# Tuning an antibody against an archaeal DUF7352 protein

The target is an archaeal DUF7352 domain-containing protein, possibly a single domain of it: MKIFKYELKITDYQSLYLFEGAKILHIAEQDGKLFLWALVNPVAKHSWTVKIRIVGKGDSFNDIEEFPDFLGTAIMRSGSLVFHVFANLETKKQ

The starting binder is an antibody Fv with heavy and light variable domains: VH: QVQLQESGPGLVKPSQTLSLTCTVSAYSITSLSAWNWIRQHPGKGLEWIGYIDLLGTTYYNPSLKSRVTISRDTSKNQFSLKLSSVTAADTAVYYCARAGGRYVLASWGQGTTLTVSS VL: DIQMTQSPSSLSASVGDRVTITCRASQNLFDELAWYQQKPGKVPKPLIYSASKLASGVPSRFSGSGSGTDFTLTISSLQPEDVATYFCHQDLYNTGTFGAGTKLELK

Modelled complex:
């Protein structure tokens, strides 16, 4: 098992592609960018699609039932930008 | 619903710098979106030029990167394209577009034709 | 650099025909591929996202399939209003790329 870092796009919707059996660890800013860290097995199948929803402070989040899993809050730009990151971890397999 | 409108000179001479502006209405350019420039050469397909995101980070097509600058003016809700050292090969319809939501490039401007001619 | 190879470059078909358009990527896109429709004189609009999901308002005769490097757009029964140019597009990496397009005409 290894810890990999994944850059997230600064968009409201995106997909992240992880290894099967990965465990999401943390969301944070590093060097002005938004990252997700995960514990992964690099020899497992690289086929787990995770749907990500990013919500800014004060934004409407009417589709919370599609993204039930809170991953964390990133505070950027000395507090002037705050992003809450949600996912749907229940996916599937295929 | 978000609206985008391109504006620019229509005609530019070879070796000059092309400058286009996209004005965005009914939506803030400081939202969680990527603000794109895309062009379409006469009778041909679409070529992605680049985008600028909410953080002000720019991403460019490697084939154009040495000549392209994308910037924004948040007080005017605008983002802009500069393309230096233009030639006739840069003649195209230029679109601005918002990438966001589930469909990625769901919102496009109407396009503006730019001709490079002596 | 990601290359997107779209084929055919053009085709003619009759109303009611099944139409298949393909897109091949030089790198694994997983399911991060979209299809756009551009009718003559109009701006492009989304048809398919995430390789196989229909955008809102798209008729069910349109479908997308594939993953990895090989993707297909299918129109199960061509209608006259489907005359357009179709583009595949990836944005998985920070350098969006379009296929060269497929121009679809009626016979």
């Amino acid at each position: 098992m290894k810890i990999f870092k994944y850059e997230l796009k600064i968009t409201d919707y995106q997909s992240l592609y992880l290894f099967e059996g990965a465990k999401i660890l943390h969301i944070a800013e590093q060097d002005g960018k938004l990252f997700l860290w995960a514990l992964v097995n690099p020899v497992a199948k690289h086929s787990w699609t995770v749907k990500i929803r990013i919500v800014g402070k004060g934004d409407s989040f009417n589709d919370i039932e599609e993204f039930p899993d809170f991953l964390g809050t990133a505070i950027m730009r000395s507090g002037s930008l705050v992003f809450h990151v949600f996912a749907n971890l229940e996916t599937k397999k295929q | 619903q978000v609206q985008l409108q391109e504006s620019g000179p229509g005609l530019v001479k070879p070796s000059q710098t092309l400058s286009l502006t996209c004005t965005v209405s009914a939506y803030s350019i400081t939202s969680l979106s990527a603000w794109n420039w895309i062009r379409q050469h006469p009778g041909k397909g679409l070529e992605w030029i680049g985008y600028i995101d909410l953080l002000g980070t720019t991403y460019y097509n490697p084939s154009l990167k040495s000549r392209v600058t994308i910037s924004r003016d948040t007080s005017k809700n605008q983002f802009s394209l500069k393309l230096s050292s233009v030639t006739a090969a840069d003649t195209a319809v230029y679109y601005c577009a918002r990438a966001g939501g589930r469909y990625v490039l769901a919102s496009w401007g109407q396009g503006t034709t730019l001709t490079v001619s002596s | 650099d990601i290359q997107m190879t779209q084929s055919p470059s053009s085709l003619s078909a009759s109303v009611g025909d099944r139409v298949t358009i393909t897109c091949r990527a030089s790198q694994n896109l997983f399911d991060e591929l979209a299809w756009y429709q551009q009718k003559p004189g109009k701006v492009p609009k989304p048809l398919i996202y995430s390789a196989s999901k229909l955008a809102s308002g798209v008729p069910s005769r349109f479908s997308g399939s594939g993953s990895g490097t090989d993707f297909t757009l299918t129109i199960s029964s061509l209608q006259p209003e489907d005359v357009a140019t179709y583009f595949c597009h990836q944005d998985l990496y920070n350098t969006g790329t379009f296929g060269a397009g497929t121009k679809l005409e009626l016979k």

The site centers on a target loop running from Lys9 to Asp12, with Tyr13 and Tyr17 just beyond it. Heavy leucines 32, 54 and 55 cover a hydrophobic patch that includes target Ile10, Met76 and Phe83. Heavy Arg102 reaches the target's Asp63 and Glu66, while the light chain gathers around target Tyr17.

Residues are numbered sequentially along each chain, not by an antibody scheme. Every structure and outcome here is a prediction from a modeled interface, and none is measured. Each step mutates the best design so far, the incumbent, and is judged against it.

## Step 1: Light 96

Changing light glycine 96 to serine is predicted to be beneficial. Neither residue makes lasting contact with the target, so the interface offers no explanation. Serine allows fewer backbone conformations and might steady CDR-L3, but that is conjecture. This variant becomes the incumbent.

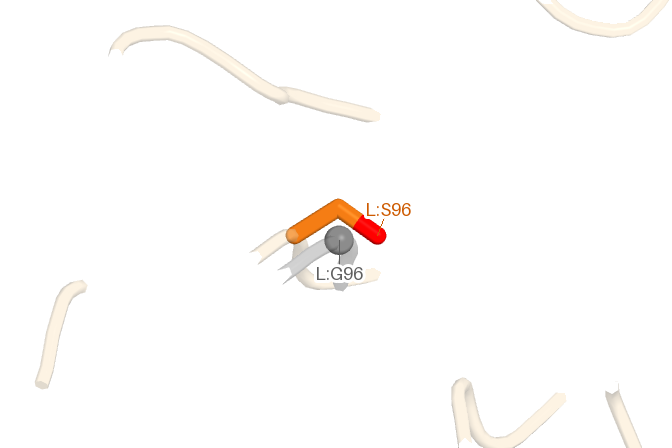
Light glycine 96 to serine, with the old residue gray and the new one orange; target residues, blue in these close-ups, are too distant to appear. In every panel, a dashed line is a polar contact in that particular model; the text goes by what most predictions agree on, which may be fewer bonds.

## Step 2: Heavy 32

Mutating heavy leucine 32 to tyrosine is expected to hurt badly. The leucine nestles among target Ile10, Thr11, Asp12, Ile54, Val55 and Phe83, and its backbone hydrogen-bonds to that of Asp12. With tyrosine, the antibody can no longer be placed reliably. A long, rigid ring with a polar tip probably cannot fit a recess that suits a branched aliphatic group. The leucine stays.

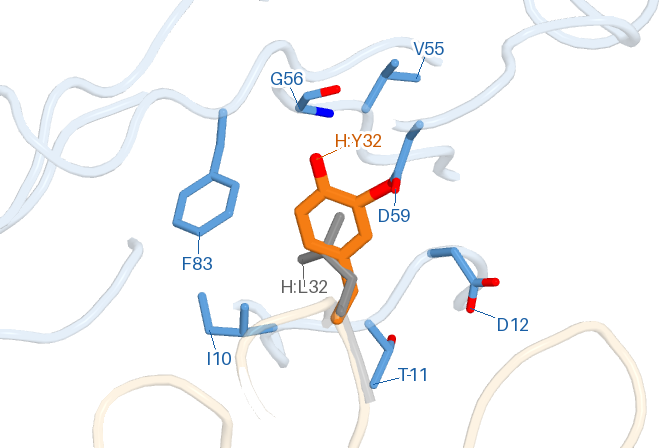
Heavy leucine 32 to tyrosine, with target Ile10, Thr11, Asp12, Val55 and Phe83.

## Step 3: Light 30 and 31

Light phenylalanine 30 to tyrosine, together with light aspartate 31 to asparagine, is predicted to impair binding. Tyr30 keeps the ring contacts with target Tyr17 and His46 and adds a hydrogen bond to His46. Asn31, however, loses the aspartate's hydrogen bond to Tyr17 and only grazes that residue and target Gln94. The looser contact may outweigh the new bond, though the two mutations cannot be separated. Neither is kept.

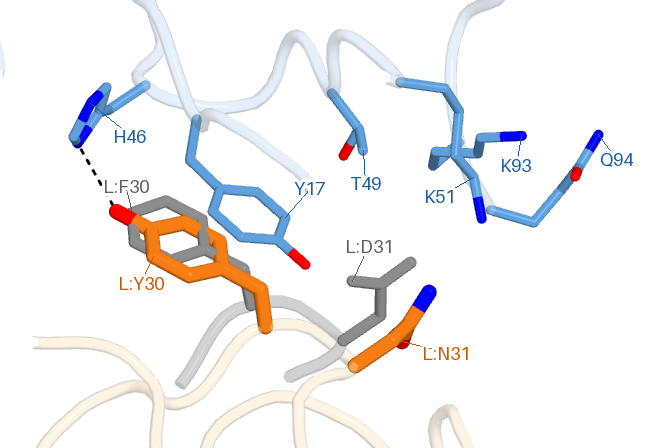
Light phenylalanine 30 to tyrosine and aspartate 31 to asparagine, with target Tyr17, His46 and Gln94.

## Step 4: Light 31 and 91

For light aspartate 31 to leucine with light aspartate 91 to asparagine, the predicted effect is positive. Leu31 trades the hydrogen bond to target Tyr17 for nonpolar contact with it, and neighboring light Glu32 gains a backbone hydrogen bond to the same tyrosine. Asn91 keeps the backbone hydrogen bond to target Lys9 but gives up the salt bridge.

Losing a salt bridge need not be costly, since charged groups pay heavily to shed water. This step alone cannot say which mutation matters, and both enter the incumbent.

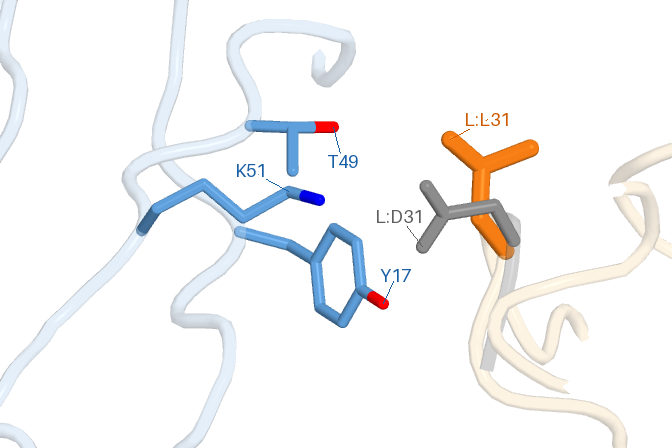
Light aspartate 31 to leucine, with target Tyr17, Thr49 and Lys51.

## Step 5: Heavy 32 and 102, light 31

Heavy leucine 32 to asparagine, heavy arginine 102 to leucine and light leucine 31 to isoleucine are together predicted to be strongly deleterious. Asn32 hydrogen-bonds to target Asp12 and still touches Thr11, but withdraws from Ile10, Ile54, Val55 and Phe83. Leu102 cannot form the salt bridges to Asp63 and Glu66 and hardly reaches Tyr13. Ile31 only brushes target Tyr17.

The heavy CDR-H2 leucines shift their contacts, and heavy Arg98 loses its salt bridge to Asp12. Hydrophobic burial and charge pairing both suffer, which plausibly explains the size of the drop. The incumbent stands.

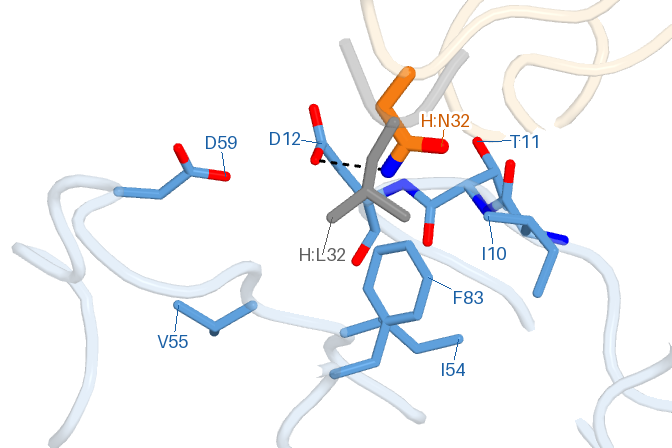
Heavy leucine 32 to asparagine, with target Ile10, Asp12, Ile54, Val55 and Phe83.

## Step 6: Heavy 55, light 31 and 32

Combining heavy leucine 55 to threonine, light leucine 31 to arginine and light glutamate 32 to phenylalanine is predicted to be very damaging. The model finds no convincing arrangement, so only the old contacts can guide us. Leu55 lies against target Ile10 and Met76, with a backbone hydrogen bond to Arg77, and a short, polar threonine would cover that patch less well. Phenylalanine cannot reproduce the glutamate's side-chain hydrogen bond to target Tyr17, and arginine brings positive charge near target Lys51. Any of these could contribute, and all are dropped.

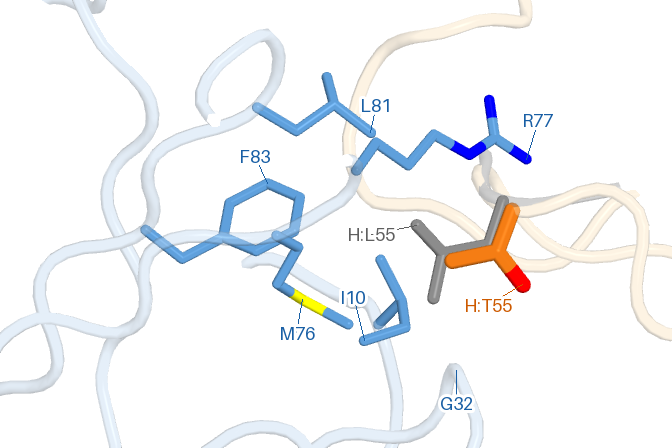
Heavy leucine 55 to threonine, laid onto the earlier design's pose, with target Ile10, Met76, Arg77 and Phe83.

## Step 7: Heavy 102, light 29 and 32

With heavy arginine 102 to histidine, light leucine 29 to isoleucine and light glutamate 32 to phenylalanine, the predicted effect is sharply negative. The complex is too uncertain to read new contacts from. Histidine is shorter than arginine and mostly neutral, so it is unlikely to bridge target Asp63 and Glu66. The glutamate that bonds to target Tyr17 is again removed. Leu29 has only marginal contact with Tyr17, although replacing it could reshape its loop. The incumbent is unchanged.

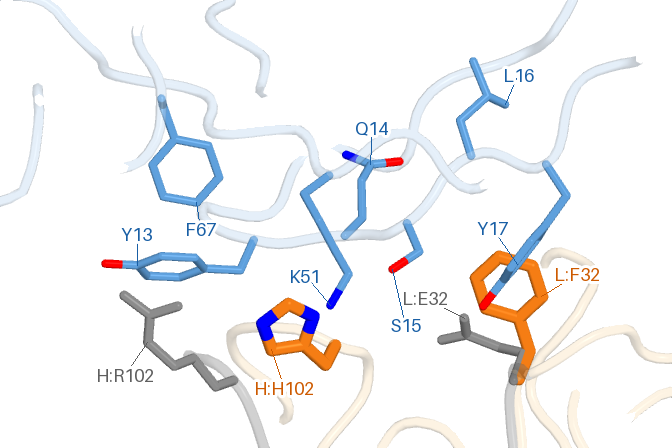
Heavy arginine 102 to histidine and light glutamate 32 to phenylalanine, laid onto the earlier design's pose, with target Tyr13, Tyr17 and Phe67.

## Step 8: Heavy 34, light 93

Heavy alanine 34 to tyrosine plus light tyrosine 93 to phenylalanine is expected to hurt severely. No dependable binding mode emerges. Ala34 sits just within reach of target Thr11, and a tyrosine may overfill that gap. Tyr93 makes a backbone hydrogen bond to target Lys9, which phenylalanine could in principle keep, though the lost hydroxyl might matter within the antibody. The pair is discarded.

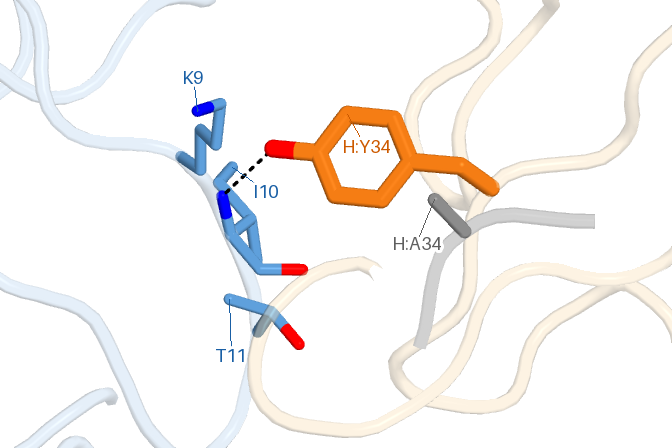
Heavy alanine 34 to tyrosine, with target Lys9, Ile10 and Thr11.

## Step 9: Heavy 101, light 30

The pairing of heavy glycine 101 to lysine with light phenylalanine 30 to asparagine is predicted to impair binding greatly. The antibody's position becomes uncertain. Gly101 makes a backbone hydrogen bond to target Asp12, and adding a side chain may disturb the loop geometry behind that bond. Asparagine, meanwhile, lacks the broad aromatic face that Phe30 presents to target Tyr17 and His46. Neither mutation goes forward.

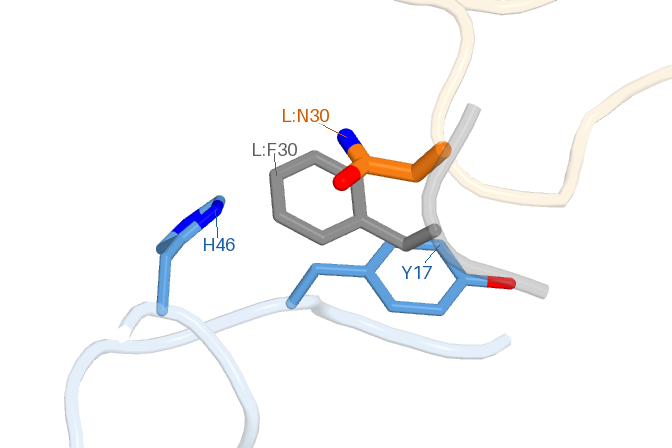
Light phenylalanine 30 to asparagine, with target Tyr17 and His46.

## Step 10: Light 31

Returning light leucine 31 to aspartate is predicted to be neutral. The aspartate rests against target Tyr17 and hydrogen-bonds to it, while light Glu32 loses its backbone bond to that residue. The two arrangements seem roughly equivalent.

This reversion also helps dissect step 4. Since position 31 makes little difference, that gain probably comes mainly from light Asn91, though its contacts do not show why. The incumbent keeps Leu31.

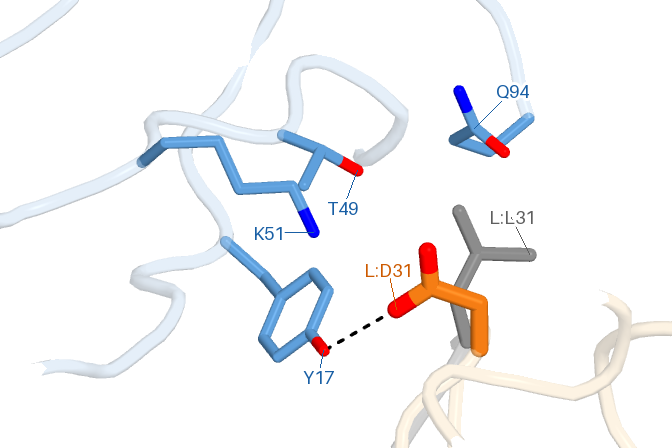
Light leucine 31 to aspartate, with target Tyr17, Thr49, Lys51 and Gln94.

## Step 11: Heavy 54 and 55, light 92

Heavy leucine 54 to valine, heavy leucine 55 to glutamate and light leucine 92 to aspartate are jointly predicted to be highly deleterious. The model cannot settle on a complex. In the incumbent, Leu54 meets target Leu81 and Phe83, Leu55 meets Ile10 and Met76, and Leu92 leans on Tyr17. Valine shortens the reach, and the acids would put charge against largely nonpolar surfaces, a likely penalty even with target Arg77 nearby. The leucines remain.

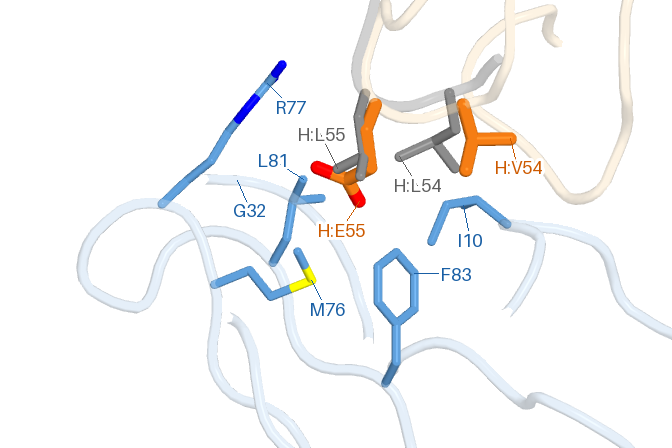
Heavy leucine 55 to glutamate and leucine 54 to valine, laid onto the earlier design's pose, with target Ile10, Met76, Leu81 and Phe83.

## Step 12: Heavy 32 and 101, light 93

A large negative effect is predicted for heavy leucine 32 to histidine, heavy glycine 101 to alanine and light tyrosine 93 to leucine. There is no trustworthy structure to inspect. All three original residues make backbone hydrogen bonds to the target loop, the heavy pair at Asp12 and light Tyr93 at Lys9. Histidine also puts a polar ring into Leu32's hydrophobic recess. Step 2 makes that a natural suspect, without clearing the others. The incumbent holds.

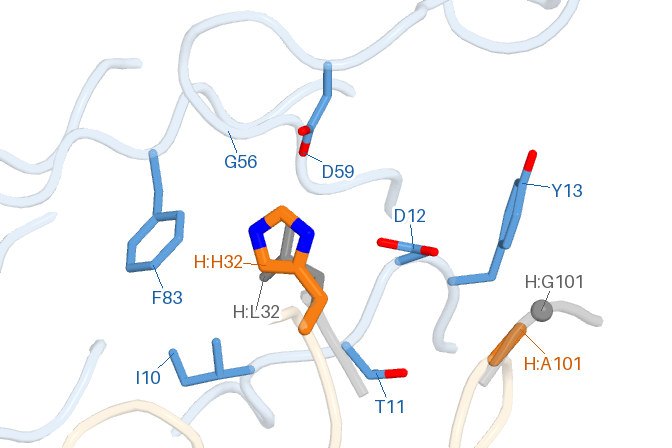
Heavy leucine 32 to histidine and glycine 101 to alanine, with target Ile10, Asp12, Tyr13 and Phe83.

## Step 13: Heavy 33, 34 and 104

Introducing heavy serine 33 to lysine, alanine 34 to leucine and valine 104 to threonine is predicted to be advantageous. Ser33 only skims target Ile10 and Thr11, whereas Lys33 lies along Asp12 and forms a salt bridge with it. Heavy Arg98 loses its own bridge to Asp12, so the aspartate in effect changes partners. Leu34 makes firm contact with Thr11, apparently filling space that alanine leaves open. Position 104 has no persistent target contact before or after.

A closer fit around the loop is the likely reason, but no single mutation can claim the gain. All three join the incumbent.

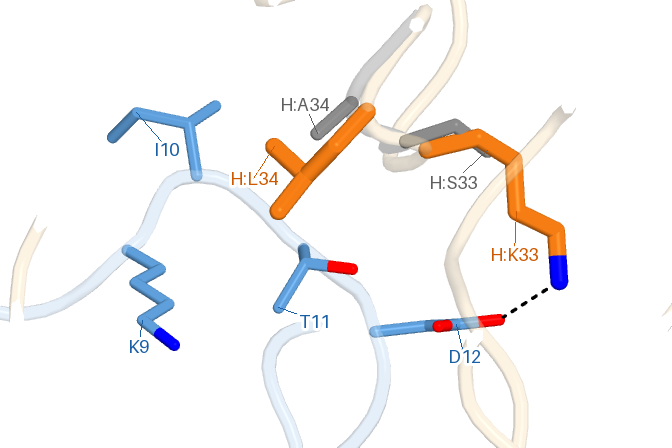
Heavy serine 33 to lysine and alanine 34 to leucine, with target Lys9, Ile10, Thr11 and Asp12.

## Step 14: Heavy 101, light 92

Heavy glycine 101 to arginine, alongside light leucine 92 to isoleucine, is expected to hurt. Arg101 contacts and hydrogen-bonds to target Tyr13 and pairs with Asp63, while heavy Tyr103 picks up Tyr13 and Gln14. However, the backbone bond to Asp12 disappears, and heavy Arg102 loses Tyr13, Asp63 and Glu66. The new arginine seems to displace its neighbor and only partly take over its role. Ile92 also leaves target Tyr17 and merely grazes Lys9. Both mutations are set aside.

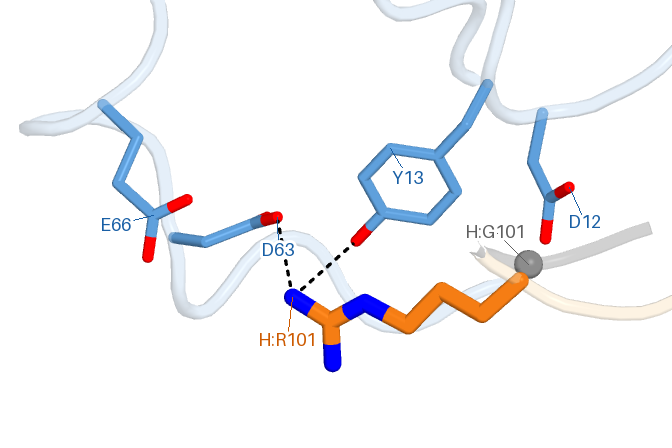
Heavy glycine 101 to arginine, with target Asp12, Tyr13, Asp63 and Glu66.

## Step 15: Heavy 34 and 53

Heavy leucine 34 to isoleucine with heavy aspartate 53 to serine is predicted to be deleterious. Ile34 keeps target Thr11 and adds Lys9, while the smaller Ser53 nearly loses the aspartate's contact with Ile10. That gap may be the cost, or isoleucine's branching close to the backbone may sit poorly in CDR-H1. The incumbent is retained.

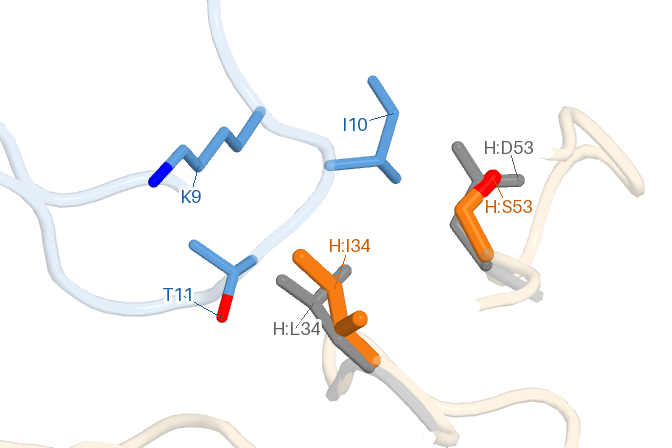
Heavy leucine 34 to isoleucine and aspartate 53 to serine, with target Lys9, Ile10 and Thr11.

## The resulting design

The best design overall comes from step 13: VH: QVQLQESGPGLVKPSQTLSLTCTVSAYSITSLKLWNWIRQHPGKGLEWIGYIDLLGTTYYNPSLKSRVTISRDTSKNQFSLKLSSVTAADTAVYYCARAGGRYTLASWGQGTTLTVSS VL: DIQMTQSPSSLSASVGDRVTITCRASQNLFLELAWYQQKPGKVPKPLIYSASKLASGVPSRFSGSGSGTDFTLTISSLQPEDVATYFCHQNLYNTSTFGAGTKLELK

It carries heavy Lys33, Leu34 and Thr104 with light Leu31, Asn91 and Ser96. It is predicted to bind far better than the start, and its interface is modeled with confidence.

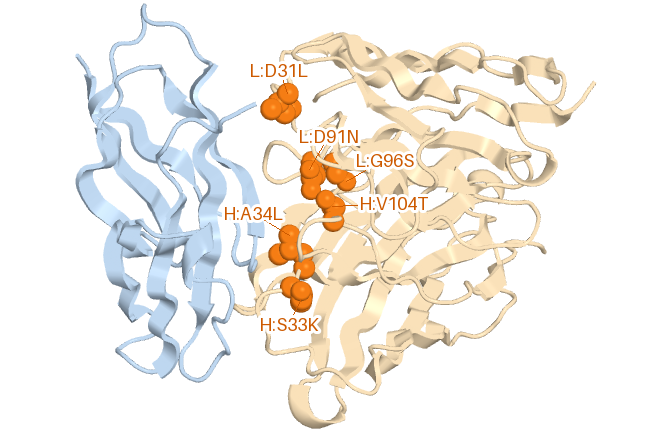
The whole final complex, with the target pale blue, the binder pale orange and the side chains that differ from the start as orange spheres.

## What this target wants

The predictions favor aliphatic side chains over the target's Ile10 and Phe83 patch, with leucine at heavy 32, 54 and 55. The evidence is cleanest at heavy 32, where tyrosine alone is very damaging. Most other preferences are inferred from grouped mutations.

Along the target loop, the favored design has heavy Leu34 against Thr11, heavy Asp53 against Ile10 and heavy Lys33 paired with Asp12. It preserves the backbone hydrogen bonds of heavy Leu32 and Gly101 to Asp12, and of light Asn91 and Tyr93 to Lys9. Neutral asparagine appears preferable to aspartate at light 91, and serine to glycine at light 96. Target Asp63 and Glu66 call for a long, positive side chain, supplied by heavy Arg102.

Around target Tyr17, the models favor an aromatic ring at light 30, a hydrogen-bonding glutamate at light 32 and leucine at light 92, while light 31 accepts leucine or aspartate. They argue against bulky rings at heavy 32 and possibly 34, polar or charged groups on the hydrophobic patch, and new contacts that displace established ones.